# Shaping an antibody interface for a Bacillaceae stress protein

The starting design is an antibody Fv, a pair of heavy and light variable domains, set against a stress protein from Bacillaceae. All structures and binding effects here are computed estimates that only experiments could confirm.

Target sequence: MFIVGALCLSIASLTACRSNNTKTPTESKQEKKETKVTVDSIMIEFKNVGLQVENQTNLPQKKFGNLRKEGKRIVVPTLGEDKGGRLFEITKKEDLEKVNKYYDKLGNSAPMFFSHTHAKGNFLLQMNGDMKDEEFAKYKDVMDKFIK

Starting design: VH: DVQLQESGPSLVKPSQTLSLTCSVTGDSITRGHWSWIRKFPGNRLEYMGFVKSDGSTYYNPSLKSRISITRDTSKNQYYLDLNSVTTEDTATYYCANVKYGYWGQGTLVTVSA VL: DIVLTQSPATLSVTPGNSVSLSCRASQSVLELFHWYQQKSHESPRLLIKYADELDSGIPSRFSGSGSGTDFTLSINSVETEDFGMYFCQQLFSLPVTFGGGTKLEIK

Computed backbone of the complex, before any changes:
Amino acid sequence: MFIVGALCLSIASLTACRSNNTKTPTESKQEKKETKVTVDSIMIEFKNVGLQVENQTNLPQKKFGNLRKEGKRIVVPTLGEDKGGRLFEITKKEDLEKVNKYYDKLGNSAPMFFSHTHAKGNFLLQMNGDMKDEEFAKYKDVMDKFIK
Amino acid sequence: DVQLQESGPSLVKPSQTLSLTCSVTGDSITRGHWSWIRKFPGNRLEYMGFVKSDGSTYYNPSLKSRISITRDTSKNQYYLDLNSVTTEDTATYYCANVKYGYWGQGTLVTVSA
Amino acid sequence: DIVLTQSPATLSVTPGNSVSLSCRASQSVLELFHWYQQKSHESPRLLIKYADELDSGIPSRFSGSGSGTDFTLSINSVETEDFGMYFCQQLFSLPVTFGGGTKLEIK
């Protein structure tokens, strides 16, 4: 039994009206709102398997706001106070690659600032490099299974 | 809250080894980069080096032959040894995690005969 | 080593007025750059991290700007508690380096 947290649907193709969603009272259950994968639904899945994604907050515009559709910062308390990562949704592949390469360049130029990164579909997870590889692998596994 | 505190002697004679301890609470030294920094009379700051999560170290080339940074993860402490000191090593010594801006209170070490 | 040059060396200001402090790097440090305040006999206090992010608990009259080689710390409506030393730090390249400081003093 899923809790479907889909926001608005859509990309609009055109349908003129849409979409947003007012719901009429008789909407009767969009019972099949299939699994649109979003930042929020990935976060819920992380929590469902026991991974930490605390204090989720929206990223400021300067954190790739021109390139991303959405982005949130998370905290992972076992790394230490106020340490964690970021999850981005970026719909254009070249833009996702730009953000991923930014983190790669940062870690190569300034090793103290190494980050773990993982891309799957339209999503990029960046995590504080203080996280051990085996812990980050758990986040990667969730993304690989949950995101088509 | 993360706290760092330096301890050790305040007076060291020339040619001896200066040895300091940093005690860390609120975070584990098995993660991240844990540094030593010193501030000379006249307010010039010098980064000395770090020990990081896997126990490997970085030393400022200006100190490479004289400096050693070690740790004891069971005590959550890391250490500075600076060999063959001279009066030019008189400074306030800080332990720090510079990525996050955590600094100890500092301890003045005077090198004098 | 990346050299950080702060100016001015001393800045005298009447409380209530606003000031800006400059720090220039000898090569780009991206945004890997912190500002600190240090009062006599105290440890450094982080004010601004990553060029423009205010650290937790720091008053909003402090702000930072810049990237690459030119960085500015601004204090809007200086209060008496703000007097002391300010220094910049780069974390892009090892060794980590620091500016020579700006002393903010009462006019």

Numbering is sequential along each chain, and antibody residues are labelled heavy or light.

The antibody sits over a target loop bearing the hydrophobic residues M112 and F113. Heavy H33, F50 and V98 gather around target M112, while light L32, Y50 and L91 meet target F113. Heavy K99 touches both and hydrogen-bonds to the loop's backbone. Polar contacts flank this patch: heavy D27 forms a salt bridge with target K83, light D52 and E53 pair with target K62, and light E31 hydrogen-bonds to target Y102.

Each new design makes one replacement in the best design so far and is compared with it.

## 1. Light D52G

Replacing light D52, in CDR-L2, with glycine is predicted to be damaging. The aspartate lies against target K62 and complements its positive charge, whereas glycine has no side chain and hardly reaches the lysine. The salt bridge from light E53 to target K62 and the hydrogen bond from light E31 to target Y102 also disappear, suggesting that the aspartate helps position this edge of the interface. Light D52 stays.

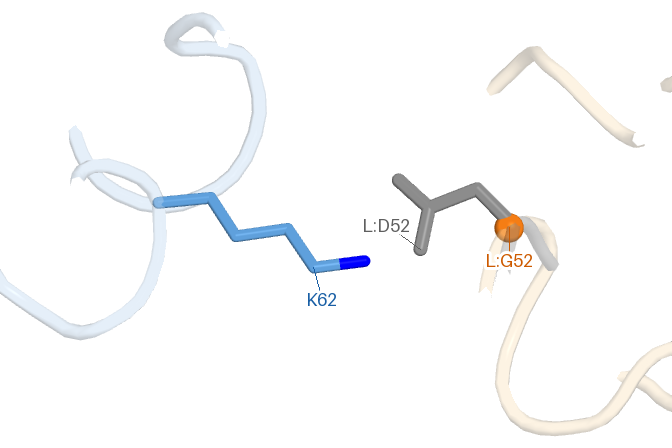
Light D52G beside target K62, with the old binder laid onto the new pose, the old side chain in gray, the new residue in orange and the target in blue. Dashes in these pictures mark polar contacts in a single prediction; the discussion ignores those that don't recur across predictions.

## 2. Light L32V

In CDR-L1, light L32V is predicted to be tolerated, leaving binding about the same. Leucine spans target L106, in a helix, and target F113. The shorter valine keeps only F113, but light F92 now meets target L106, which may make up for the loss. With no clear gain, the starting design remains the best design so far.

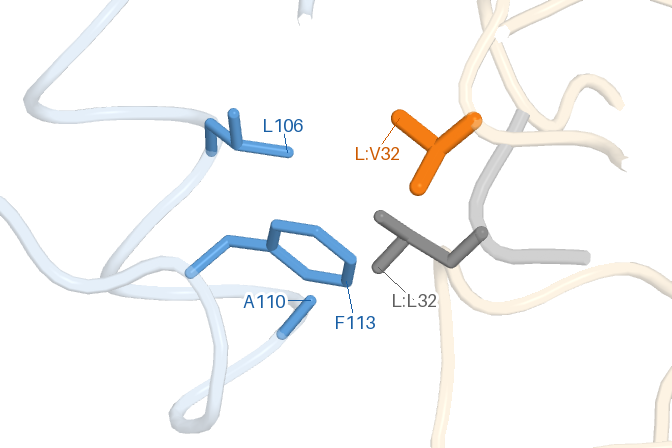
Light L32V with target L106, A110 and F113.

## 3. Light D52K

The charge reversal light D52K is predicted to be damaging. Aspartate offers target K62 an opposite charge, while a lysine would be expected to repel it. This design has no reliably modelled placement, so its contacts cannot be read. Still, glycine and lysine both remove the carboxylate, which suggests that the negative charge matters. The aspartate is retained.

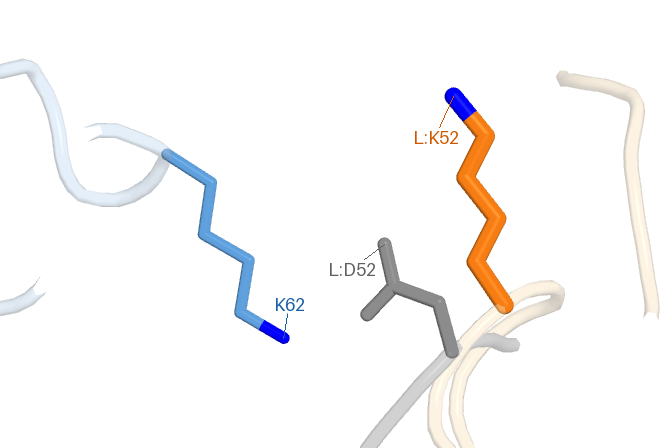
Light D52K with target K62.

## 4. Light L32P

Proline in place of light L32 is predicted to be advantageous. Its compact ring touches target L106 and F113, as leucine does, and nearby light L30 gains a contact with target K105. Because proline restricts the backbone, it may hold CDR-L1 in a shape that suits the target helix while still supplying a nonpolar surface. Light L32P is carried forward.

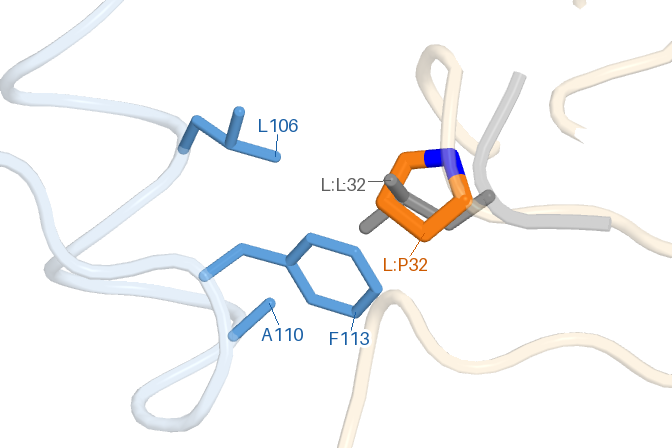
Light L32P with target L106, A110 and F113.

## 5. Heavy F50L

Heavy F50L, in CDR-H2, is predicted to be tolerated, with essentially no change. Phenylalanine rests against target M112, and the smaller leucine only grazes it. The aromatic ring therefore seems dispensable, perhaps because heavy H33, V98 and K99 also surround the methionine. The best design so far keeps heavy F50.

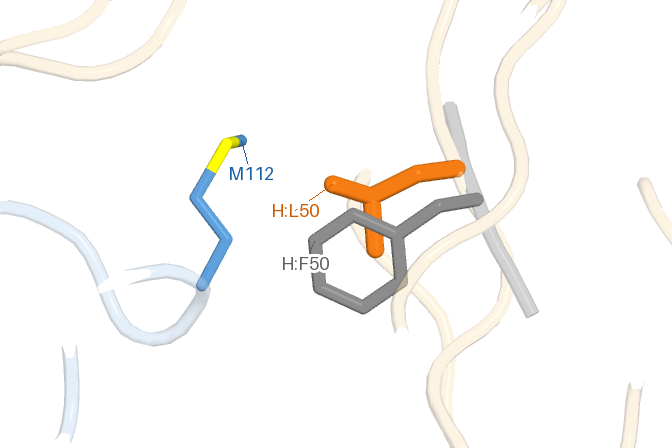
Heavy F50L with target M112.

## 6. Heavy V98W

Putting tryptophan at heavy V98, in CDR-H3, is predicted to be severely damaging. Valine provides a small hydrophobic surface against target M112. The tryptophan design yields no dependable model of the complex, so there are no new contacts to interpret. One plausible explanation is that the large double ring cannot fit beside the methionine. The replacement is dropped.

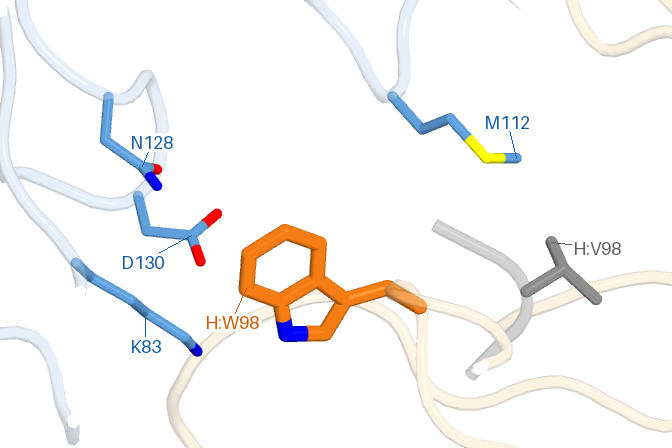
Heavy V98W laid onto the earlier design's pose, with target K83, M112, N128 and D130.

## 7. Heavy H33F

The CDR-H1 replacement heavy H33F is predicted to be advantageous. Histidine touches target M112, while phenylalanine covers both M112 and its neighbour P111. A slightly larger ring without polar nitrogens is probably a better partner for these nonpolar side chains. The gain comes even though light E53 loses its close contact with target K62. Heavy H33F joins light L32P in the best design so far.

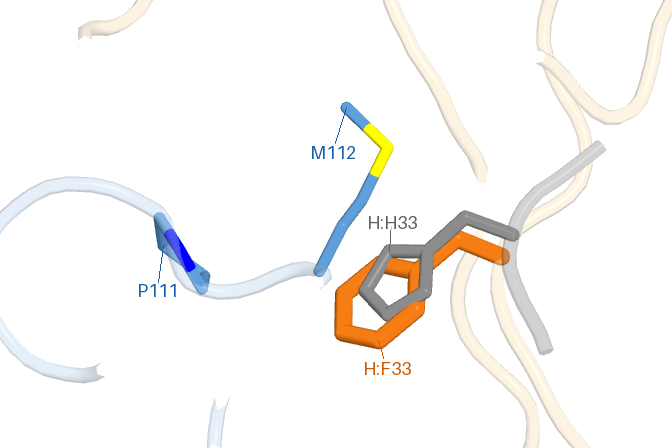
Heavy H33F with target P111 and M112.

## 8. Light P32W

Exchanging light P32 for tryptophan is predicted to be strongly damaging. Tryptophan still reaches target L106 and F113, so the cost appears to lie around it. Light L30 comes away from target L106, light E31 no longer rests against target Y102, and light F92 loses a backbone-to-backbone hydrogen bond with target A110.

Leucine, valine and proline all fare much better here, suggesting that tryptophan's bulk displaces its neighbours. A residue can keep its own partners and still disturb the interface. Light P32 stays.

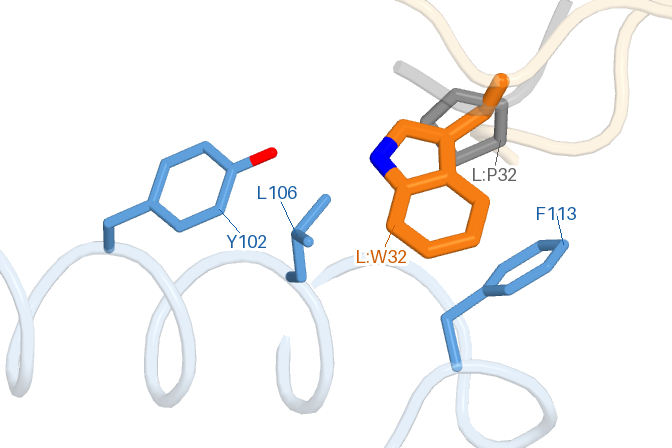
Light P32W with target Y102, L106 and F113.

## 9. Heavy D27Y

A tyrosine at heavy D27, in CDR-H1, is predicted to be advantageous. The aspartate's salt bridge with target K83 gives way to a hydrogen bond with the backbone of target L79. Meanwhile, heavy K99 gains a hydrogen bond to target N128 and a salt bridge with target D130.

These additions seem to outweigh both the lost charge pair and a newly close approach between positive heavy R31 and positive target K132. Part of the benefit may thus arise in CDR-H3, away from the replacement itself. Heavy D27Y is kept alongside heavy H33F and light L32P.

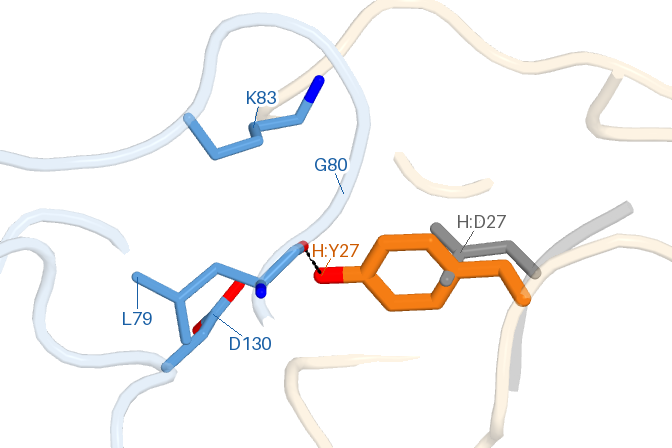
Heavy D27Y with target L79, G80, K83 and D130.

## 10. Heavy G32Y

Heavy G32Y, also in CDR-H1, is predicted to be highly damaging. Glycine scarcely contacts target D130, whereas tyrosine lies against target M112 and D130 and hydrogen-bonds to the M112 backbone. However, heavy K99 loses its salt bridge with target D130. The ring may intrude on that charge pair, or the loop may need glycine's backbone freedom. Added contacts are no guarantee of a better design, and the glycine remains.

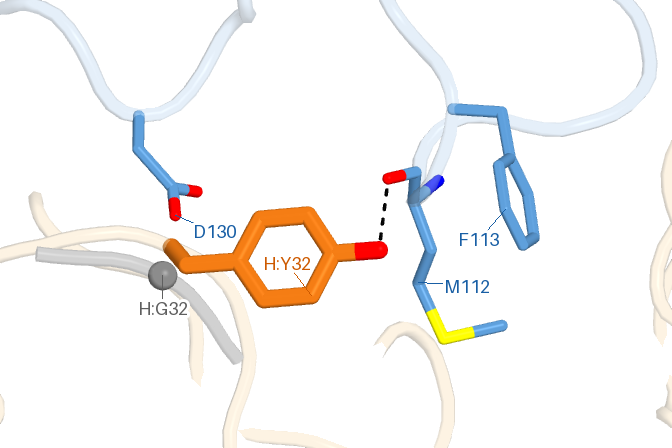
Heavy G32Y with target M112, F113 and D130.

## 11. Light E31M

Changing light E31, in CDR-L1, to methionine is predicted to be damaging. In the best design so far, the glutamate forms a salt bridge with target K63 and both leans on and hydrogen-bonds to target Y102. Methionine has a similar length but no charge, and makes only glancing contact with either residue. The carboxylate is probably what this site needs, and the replacement is set aside.

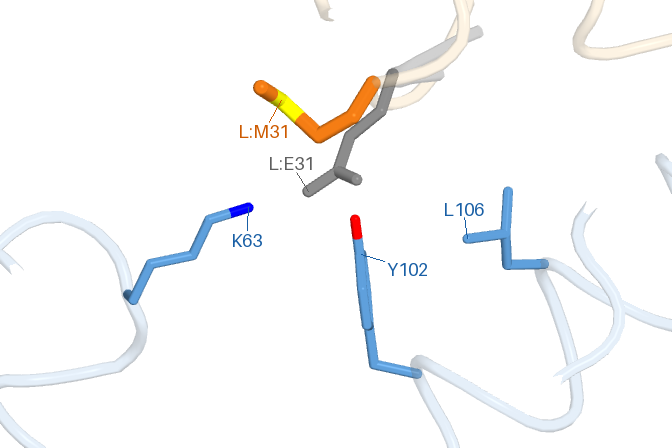
Light E31M with target K63, Y102 and L106.

## 12. Heavy R31L

Leucine in place of heavy R31, in CDR-H1, is predicted to be damaging. Arginine lies along target L79, hydrogen-bonds to the backbone of target D130 and forms a salt bridge with target E135. Leucine preserves only the L79 contact. It removes the like-charge encounter with target K132, and light F92 gains contact with target L106, but these changes apparently do not repay the lost polar bonds. Heavy R31 is retained.

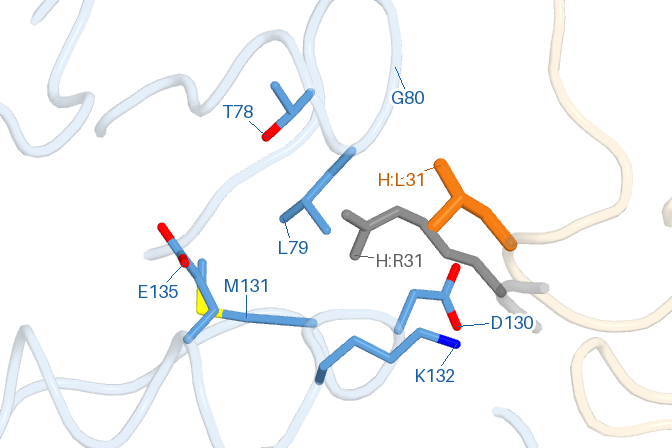
Heavy R31L with the surrounding target residues, including L79, D130, K132 and E135.

## 13. Heavy V98F

In CDR-H3, heavy V98F is predicted to be damaging. Phenylalanine touches target M112 as valine does, but adjacent heavy K99 loses its hydrogen bond to that residue's backbone. The penalty is smaller than with tryptophan, consistent with a tight space where extra bulk becomes increasingly costly. The valine stays.

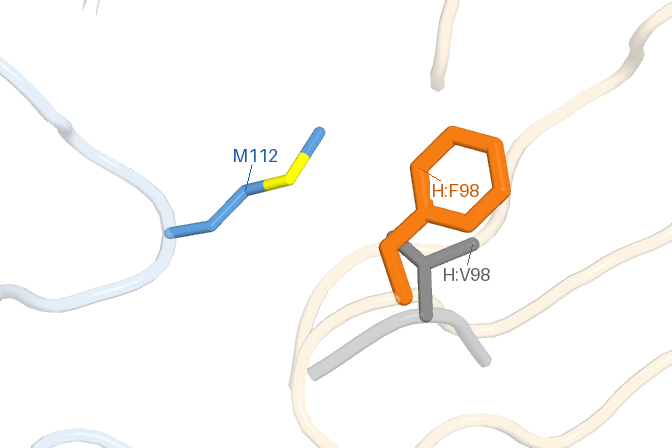
Heavy V98F with target M112.

## 14. Light E31P

A proline at light E31 is predicted to be damaging. The salt bridge to target K63 and the hydrogen bond to target Y102 vanish, and proline merely brushes target Y102 and L106. Heavy R31 no longer sits close to target K132, but any relief seems insufficient. Methionine and proline differ greatly in shape, so the missing carboxylate is the simplest shared explanation. Light E31 is kept.

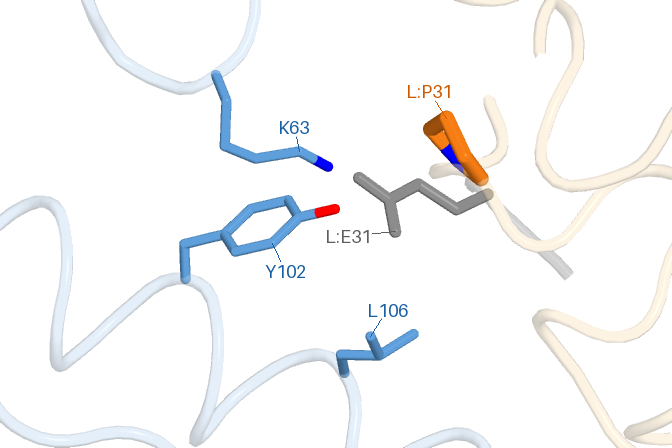
Light E31P with target K63, Y102 and L106.

## The resulting design

The best design overall combines light L32P, heavy H33F and heavy D27Y. Its interface is confidently modelled, and its predicted binding is far better than that of the starting design.

Final design: VH: DVQLQESGPSLVKPSQTLSLTCSVTGYSITRGFWSWIRKFPGNRLEYMGFVKSDGSTYYNPSLKSRISITRDTSKNQYYLDLNSVTTEDTATYYCANVKYGYWGQGTLVTVSA VL: DIVLTQSPATLSVTPGNSVSLSCRASQSVLEPFHWYQQKSHESPRLLIKYADELDSGIPSRFSGSGSGTDFTLSINSVETEDFGMYFCQQLFSLPVTFGGGTKLEIK

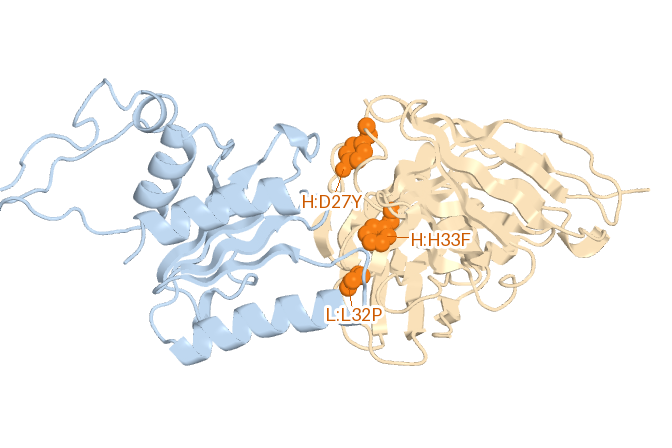
The whole final complex, with the target in pale blue, the binder in pale orange and the side chains that differ from the start as orange spheres.

## What this target wants from a binder

The predictions favor a close hydrophobic fit around target P111, M112, F113 and L106. This means phenylalanine over histidine at heavy 33, a small valine at heavy 98 and a compact proline at light 32, with light Y50 and L91 also covering target F113. Heavy 50 accepts either phenylalanine or leucine.

Around that patch, they favor matched polar partners. Acidic light D52 and E31 meet target K62 and K63, while basic heavy R31 and K99 meet target E135 and D130. At heavy 27, a tyrosine that hydrogen-bonds to the backbone of target L79 is preferred to aspartate.

The predictions argue against large aromatic side chains at heavy 32, heavy 98 and light 32, and against giving up the charges at light 31, light 52 and heavy 31. The favored binder covers the hydrophobic loop while leaving room for the hydrogen bonds and salt bridges around it.